# Shaping a nanobody against a bacterial DUF2470 domain

The most distinctive residue of this site is a histidine on a short loop between helices, with aspartates to one side and a stretch of hydrophobic surface to the other. The target is a bacterial DUF2470 domain-containing protein, and the binder is a 114-residue nanobody. Every structure and outcome here comes from computation, with no assay behind it.

Target sequence: MADPLTSAVSDRICRHMNEDHADAVLVYAKVYGGATEATAATLTGITPAAMVLDVVEATGSRSLQVSFDHELQDSEDAHQTLIAMLRSARASKA

Starting nanobody: DVQLQESGGGLVQAGGSLRLSCAASGSIDRFFDMGWWRQAPGKEREFVARILLSGSIKLADSVKGRFTISIDSAENTLALQMNRLKPEDTAVYYCFAEDFGKYWGQGTQVTVSS

The two are predicted to dock like this:
Amino acid sequence: MADPLTSAVSDRICRHMNEDHADAVLVYAKVYGGATEATAATLTGITPAAMVLDVVEATGSRSLQVSFDHELQDSEDAHQTLIAMLRSARASKA
Amino acid sequence: DVQLQESGGGLVQAGGSLRLSCAASGSIDRFFDMGWWRQAPGKEREFVARILLSGSIKLADSVKGRFTISIDSAENTLALQMNRLKPEDTAVYYCFAEDFGKYWGQGTQVTVSS
């Protein structure tokens, strides 16, 4: 079911990703955010334009923003976009 | 609706090898991760191996160095190569996949005789 991308929907997606897919969140930070030395990442928000991450590096934590390649239309678009970004990260490692 | 089908289970002597495969009804590139869990008689289902769509792998400590997990996107299959099998590896092995939902196969029996 597709929902508008409200703050409540953002929080739900972030919770799912952080609880069940923390290693995927780290991939977004490293591959798309350029935080190649990060050891951990937490997804803190999703807007139509970008995701916001908190990344942990040897020097401490910092905020990081990763822009989407399109404006997210709803929760289903967000779901599909997060999965697609992970799939594309595999191709870049080949 | 997602359907997962395991194959490759069977009876093998200790020290032997088996390769499990899991086929998905749709493209396996639609999941964040896929993996394998197992359940021995009288025990709870336990984690064995997981591969993230980006290629990152996690293995349970009890199988590190013996089991290898892989995705073959061209064949649309997940595989678990199990080497140097031990009697304690005897279990039903379940294929697992996850997007924002969780999906399980029916399981395939692996029996390792001493």
């Amino acid at each position: 079911m597709a929902d508008p991308l409200t703050s409540a929907v953002s929080d739900r997606i972030c919770r799912h990703m952080n609880e069940d897919h923390a290693d995927a969140v780290l991939v977004y930070a490293k591959v798309y955010g350029g935080a190649t030395e990060a050891t951990a990442a937490t997804l803190t928000g999703i807007t139509p334009a970008a995701m916001v991450l908190d990344v942990v590096e040897a020097t401490g934590s910092r905020s990081l923003q990763v822009s989407f390649d399109h404006e997210l239309q709803d929760s289903e678009d967000a779901h599909q976009t997060l999965i697609a970004m992970l799939r594309s990260a595999r191709a870049s490692k080949a | 609706d997602v359907q997962l089908q395991e194959s490759g289970g069977g009876l093998v002597q200790a020290g032997g090898s088996l390769r499990l495969s899991c086929a998905a009804s749709g493209s396996i590139d639609r999941f964040f991760d896929m993996g394998w869990w197992r359940q021995a008689p009288g025990k709870e289902r336990e984690f064995v191996a997981r591969i993230l769509l980006s290629g990152s792998i996690k293995l349970a400590d009890s199988v590190k160095g013996r089991f290898t997990i892989s995705i073959d996107s061209a064949e649309n299959t997940l595989a678990l190569q199990m080497n140097r099998l031990k009697p304690e590896d005897t279990a039903v092995y379940y294929c697992f996949a996850e997007d924002f939902g969780k999906y399980w196969g029916q399981g395939t029996q692996v029996t390792v005789s001493s």

Numbering is sequential along each chain rather than following an antibody scheme. In the starting model, the nanobody's Phe32 (CDR1) and Phe100 (CDR3) lie against the target's Met17 and nearby residues. CDR2 reaches from the target's Asp23 across to Leu86 and Arg90. Each candidate is built on the best design so far and compared with it.

## 1. Position 52

Consider phenylalanine in place of Leu52, which tends to worsen predicted binding. This CDR2 leucine rests against the target's Asp23, Ala24 and Leu86, while the variant has no reliable docked structure. A rigid ring may be too bulky for a spot that close to the helix. The starting design stays.

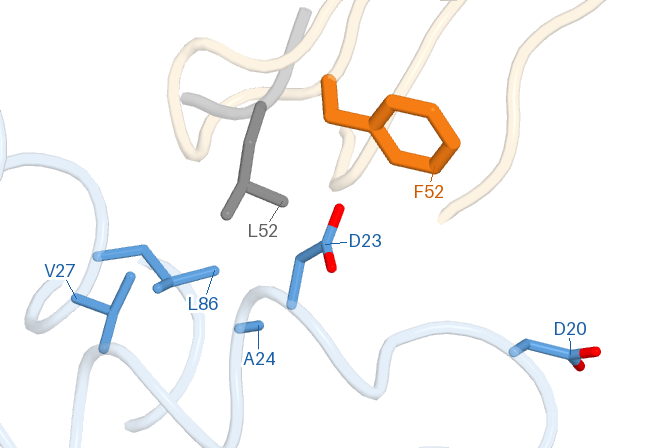
Phenylalanine in place of Leu52 near the target's Asp23, Ala24 and Leu86, with the old side chain gray, the new one orange and target residues blue. These views use one predicted model apiece and draw its polar contacts as dashes; only those that persist from model to model count as bonds in the text.

## 2. Positions 29, 50 and 52

This candidate has tyrosine in place of Asp29, asparagine in place of Arg50 and isoleucine in place of Leu52, and the verdict is strongly destabilizing for predicted binding. Asp29 in CDR1 lies against the target's Arg87 and makes a backbone hydrogen bond with it, and Arg50 in CDR2 forms a salt bridge with the target's Asp23.

The model cannot place the variant with confidence. Losing charges that complement the target is a plausible cause, but the altered branching at 52 could matter too. None of the changes is kept.

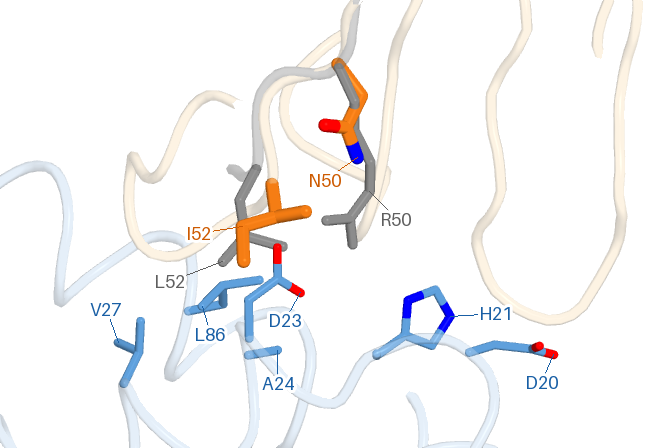
Isoleucine in place of Leu52 and asparagine in place of Arg50, overlaid on the earlier pose beside the target's Asp23, Ala24 and Leu86.

## 3. Positions 31, 32 and 53

With aspartate in place of Phe31, tryptophan in place of Phe32 and valine in place of Leu53, the computed outcome is sharply negative for binding. Phe31 only grazes the target's Ile83, but Phe32 sits among Met17, His21, Leu82, Ile83 and Leu86. Leu53 in CDR2 covers the target's Leu86 and Arg87, with a backbone hydrogen bond to Arg90.

No dependable pose emerges. Tryptophan could overfill its site, valine could fall short, or the new charge could disturb CDR1, and this candidate cannot separate those explanations. It is dropped.

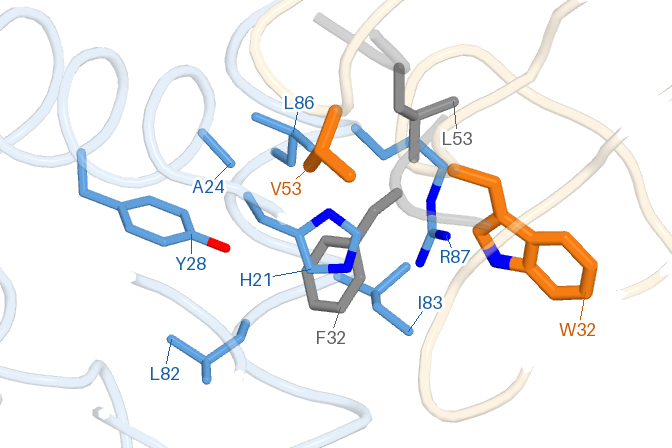
Tryptophan in place of Phe32 and valine in place of Leu53, overlaid on the earlier pose near the target's His21, Ile83, Leu86 and Arg87.

## 4. Position 33

Per the model, threonine in place of Asp33 probably impairs recognition of the target severely. This CDR1 aspartate hardly meets the target's His21, yet the variant's placement becomes uncertain. So faint a contact does not explain the result, and an effect on the loop around neighboring Phe32 is only a guess. Asp33 stays.

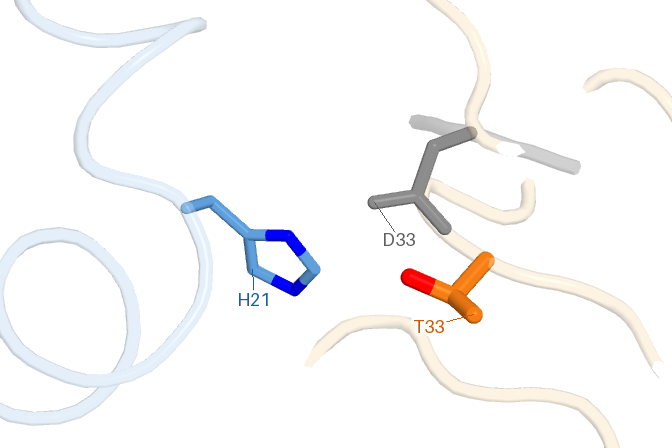
Threonine in place of Asp33, beside the target's His21.

## 5. Positions 29, 52 and 100

Consider serine in place of Asp29, isoleucine in place of Leu52 and isoleucine in place of Phe100, which together make predicted binding much worse. The Phe100 ring lies across the target's Ile13, His16, Met17 and His79, where a flat aromatic face suits both aliphatic side chains and histidine rings.

The variant has no trustworthy pose. Isoleucine would probably cover less of that surface, though the changes at 29 and 52 may share the blame. The starting design remains ahead.

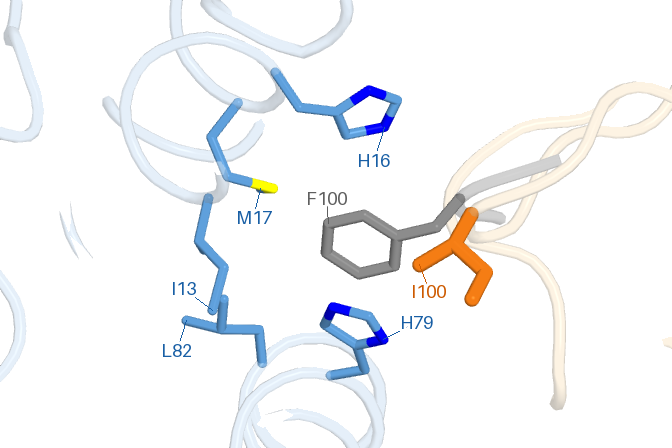
Isoleucine in place of Phe100, overlaid on the earlier pose with the target's Ile13, His16, Met17 and His79.

## 6. Position 54

The change is leucine in place of Ser54, and the modelled verdict is heavily destabilizing for binding. This CDR2 serine touches the target's Val27 and Leu86, so a greasier residue looks reasonable on paper. However, the model no longer settles on a complex. Serine may already fill the available room, or suit the turn of the loop, and it is retained.

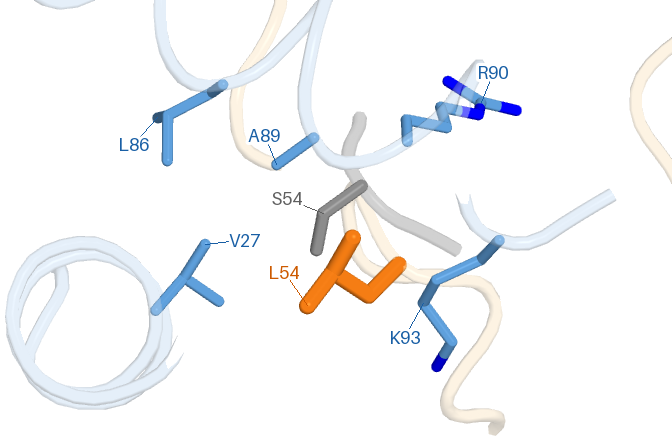
Leucine in place of Ser54, near the target's Val27, Leu86, Ala89 and Arg90.

## 7. Position 98

For tyrosine in place of Glu98, the computed outcome is strongly negative for binding. Glu98 in CDR3 leans on the target's His21 and sits close to Asp20, an unfavorable pairing of negative charges. Tyrosine removes that charge, but the variant cannot be docked with any certainty. The large ring may cost more in crowding than neutrality gains, and the change is discarded.

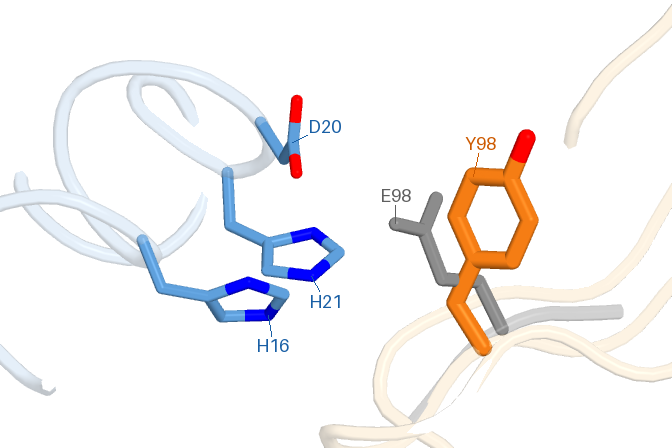
Tyrosine in place of Glu98, beside the target's His16, Asp20 and His21.

## 8. Positions 28, 32 and 99

Per the model, valine in place of Ile28, isoleucine in place of Phe32 and asparagine in place of Asp99 probably enhance recognition of the target. Position 28 in CDR1 makes no lasting contact either way. Ile32 keeps the packing on the target's Met17, His21, Ile83 and Leu86, but not Leu82. Asn99 in CDR3 preserves the backbone hydrogen bonds to His16 and His21. Elsewhere, the nanobody's Leu52 loses touch with Leu86.

A smaller hydrophobe may seat more comfortably, and one less negative charge may help near the target's Asp20, but no single change can be credited. All three carry forward in the new best design so far.

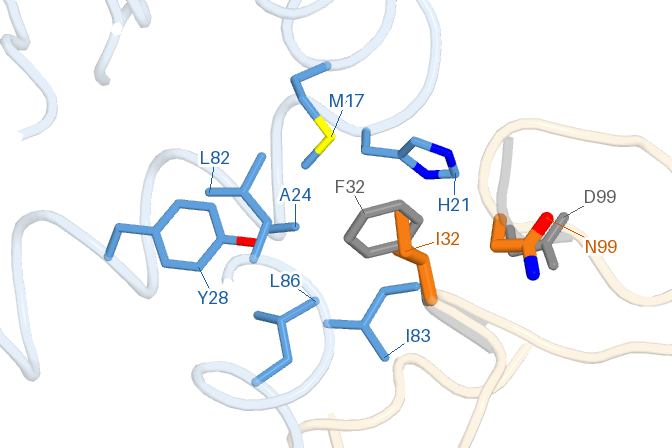
Isoleucine in place of Phe32 and asparagine in place of Asp99, with the target's Met17, His21, Ile83 and Leu86.

## 9. Positions 29, 32 and 53

Consider asparagine in place of Asp29, arginine in place of Ile32 and phenylalanine in place of Leu53, a set that greatly worsens predicted binding. In the best design so far, Asp29 also forms a salt bridge with the target's Arg90, and Leu53 also reaches Ile83.

The variant yields no convincing pose. It gives up the charge behind that bridge, puts a charge into a largely hydrophobic site and enlarges residue 53. Any of these could be responsible, and none is kept.

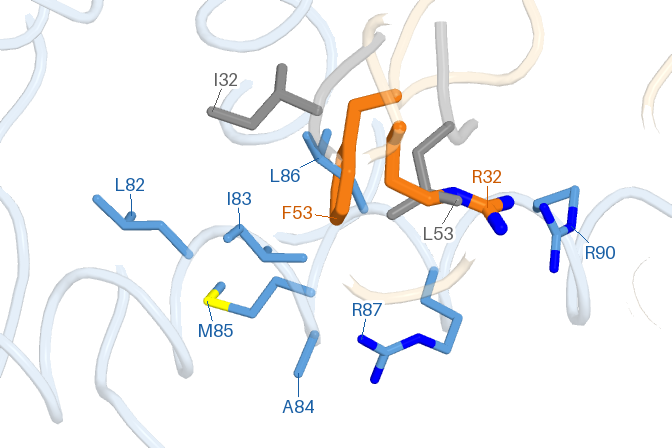
Arginine in place of Ile32 and phenylalanine in place of Leu53, overlaid on the earlier pose near the target's Ile83, Leu86, Arg87 and Arg90.

## 10. Positions 50, 52 and 54

This candidate has serine in place of Arg50, isoleucine in place of Leu52 and isoleucine in place of Ser54, and the verdict is markedly destabilizing for predicted binding. Before the changes, these CDR2 residues bridge to the target's Asp23 and pack on Ala24, Val27 and Leu86. Afterward, the binding mode is unresolved.

Serine cannot replace the salt bridge, and bulk at 54 has already fared badly alone, although the contributions here remain entangled. The candidate is set aside.

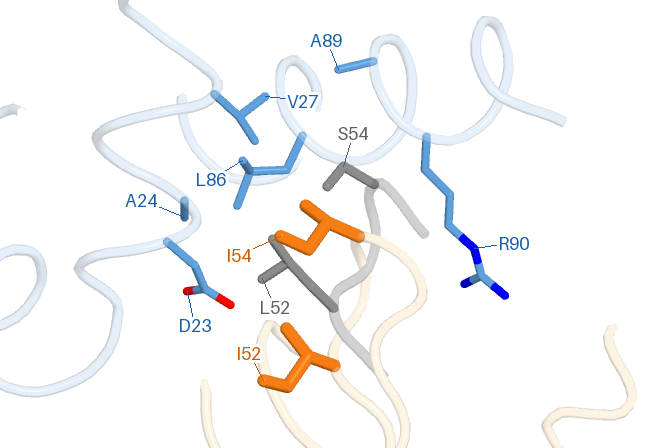
Isoleucine in place of both Ser54 and Leu52, near the target's Asp23, Ala24, Val27 and Leu86.

## 11. Position 33

For threonine in place of Asp33, now on the Val28, Ile32 and Asn99 background, the computed outcome is positive for binding. Here Asp33 hydrogen bonds to the target's His21, whereas threonine only brushes it. Meanwhile the nanobody's Phe100 gains packing on the target's Ile83.

Giving up the hydrogen bond may let the loops settle closer against the hydrophobic surface. The same change fared badly in candidate 4, so its effect evidently depends on the surrounding sequence. Thr33 joins the best design so far.

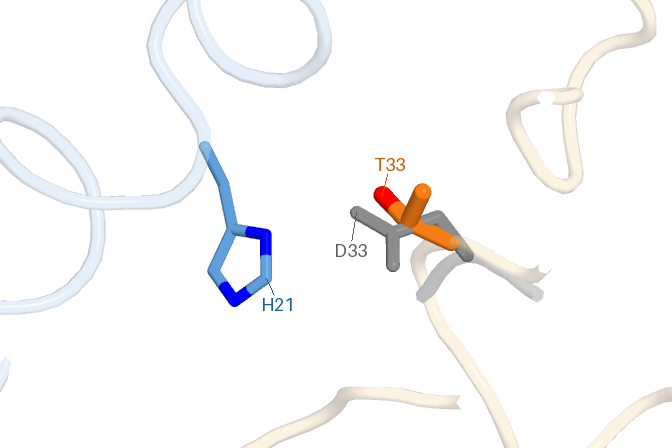
Threonine in place of Asp33, next to the target's His21.

## 12. Position 32

Per the model, phenylalanine in place of Ile32 probably impairs recognition badly. Isoleucine packs on the target's Met17, His21, Ile83 and Leu86, and restoring the original ring leaves no credible pose.

This isolates position 32 and shows that isoleucine is preferred on this background. Phe32 docks alongside Asp33 in the starting design, but both candidates pairing it with Thr33 lose their pose, which suggests that these neighbors are coupled. Ile32 stays.

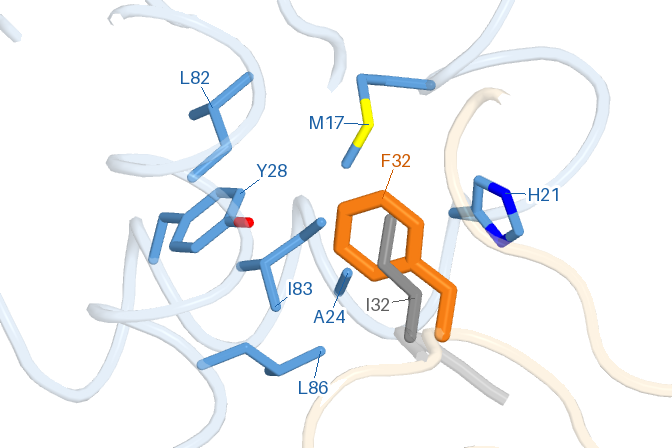
Phenylalanine in place of Ile32, among the target's Met17, His21, Leu82, Ile83 and Leu86.

## 13. Position 99

Consider arginine in place of Asn99, which tends to worsen predicted binding by a wide margin. Arginine forms a salt bridge with the target's Glu76 and packs on Ile83. However, the backbone hydrogen bonds to His16 and His21 disappear, and the nanobody's Phe100 loses its own contact with Ile83.

The long side chain seems to pull CDR3 out of position, so an attractive new salt bridge comes at too high a price. Asn99 is kept.

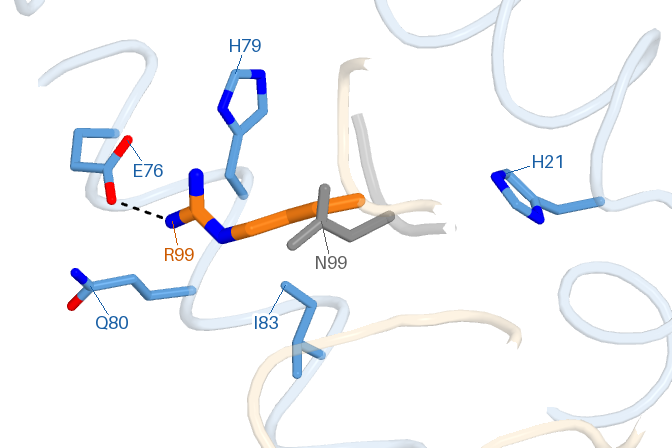
Arginine in place of Asn99, with the target's His21, Glu76, His79 and Ile83.

## 14. Position 53

The change is serine in place of Leu53, and the predicted verdict is severely destabilizing for binding. Leucine covers the target's Ile83, Leu86 and Arg87 and makes a backbone hydrogen bond to Arg90. With serine, the model loses confidence in the complex. Serine could in principle make the same backbone bond, so the missing hydrophobic side chain is the likelier cause. Leu53 stays.

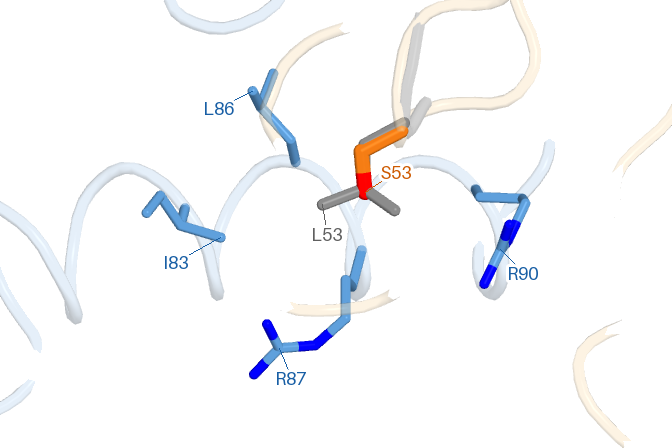
Serine in place of Leu53, facing the target's Ile83, Leu86, Arg87 and Arg90.

## 15. Position 52

For phenylalanine in place of Leu52 on the current background, the computed outcome is decidedly negative for binding. Leucine now touches just the target's Asp23 and Ala24, and the ring again prevents a reliable placement. A loss on both backgrounds suggests a real limit on space here. Leu52 is retained.

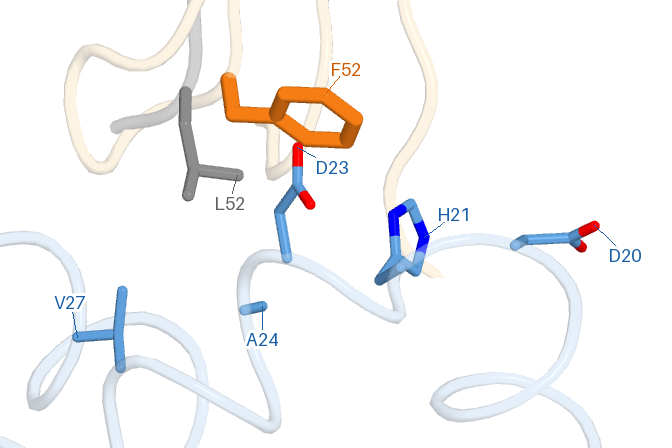
Phenylalanine in place of Leu52, near the target's His21, Asp23, Ala24 and Val27.

## 16. Position 98

Per the model, serine in place of Glu98 probably enhances recognition of the target. The like-charge pairing with the target's Asp20 is gone, and serine only skims His21, where glutamate packed. The nanobody's Leu52 also slips off Ala24.

Relief of repulsion probably outweighs the lost packing. Tyrosine removed the same charge and fared poorly, albeit on the starting background, so small size seems to matter too. Ser98 is carried forward.

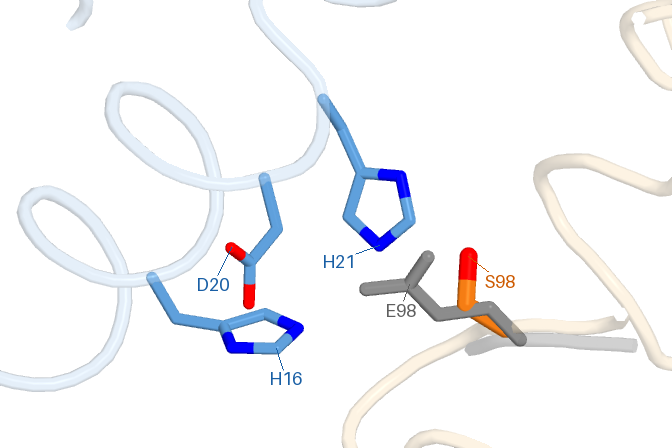
Serine in place of Glu98, beside the target's His16, Asp20 and His21.

## What this target wants

The best design overall is candidate 16, which differs from the start by Val28, Ile32, Thr33, Ser98 and Asn99. Its predicted binding is far better than the starting design's, and its interface is modelled with confidence.

Final nanobody: DVQLQESGGGLVQAGGSLRLSCAASGSVDRFITMGWWRQAPGKEREFVARILLSGSIKLADSVKGRFTISIDSAENTLALQMNRLKPEDTAVYYCFASNFGKYWGQGTQVTVSS

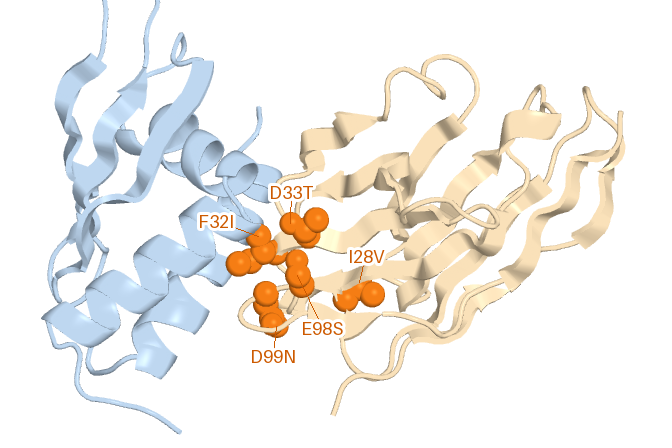
The whole final complex, with the target pale blue, the nanobody pale orange and the side chains that differ from the start as orange spheres.

The predictions favor a hydrophobic center of well-matched side chains. The nanobody's Ile32 covers the target's Met17, His21, Ile83 and Leu86, and works with threonine at 33. Leu53 lies over Ile83, Leu86 and Arg87, while Phe100 spans His16, Met17, His79 and Ile83. A compact residue at 99, here asparagine, maintains the backbone hydrogen bonds to the target's His16 and His21.

Around that center, the favored design has complementary charges. The nanobody's Asp29 pairs with the target's Arg90, Arg50 with Asp23, and Lys102 with Asp20. None of these, nor Phe100, was changed alone, so their importance rests mainly on the modelled contacts.

The predictions also favor leucine at 52 and small, neutral residues at 54 and 98. They argue against a ring at 52, bulk at 54, an acid or a large ring at 98, serine at 53, arginine at 99, and phenylalanine at 32 alongside Thr33.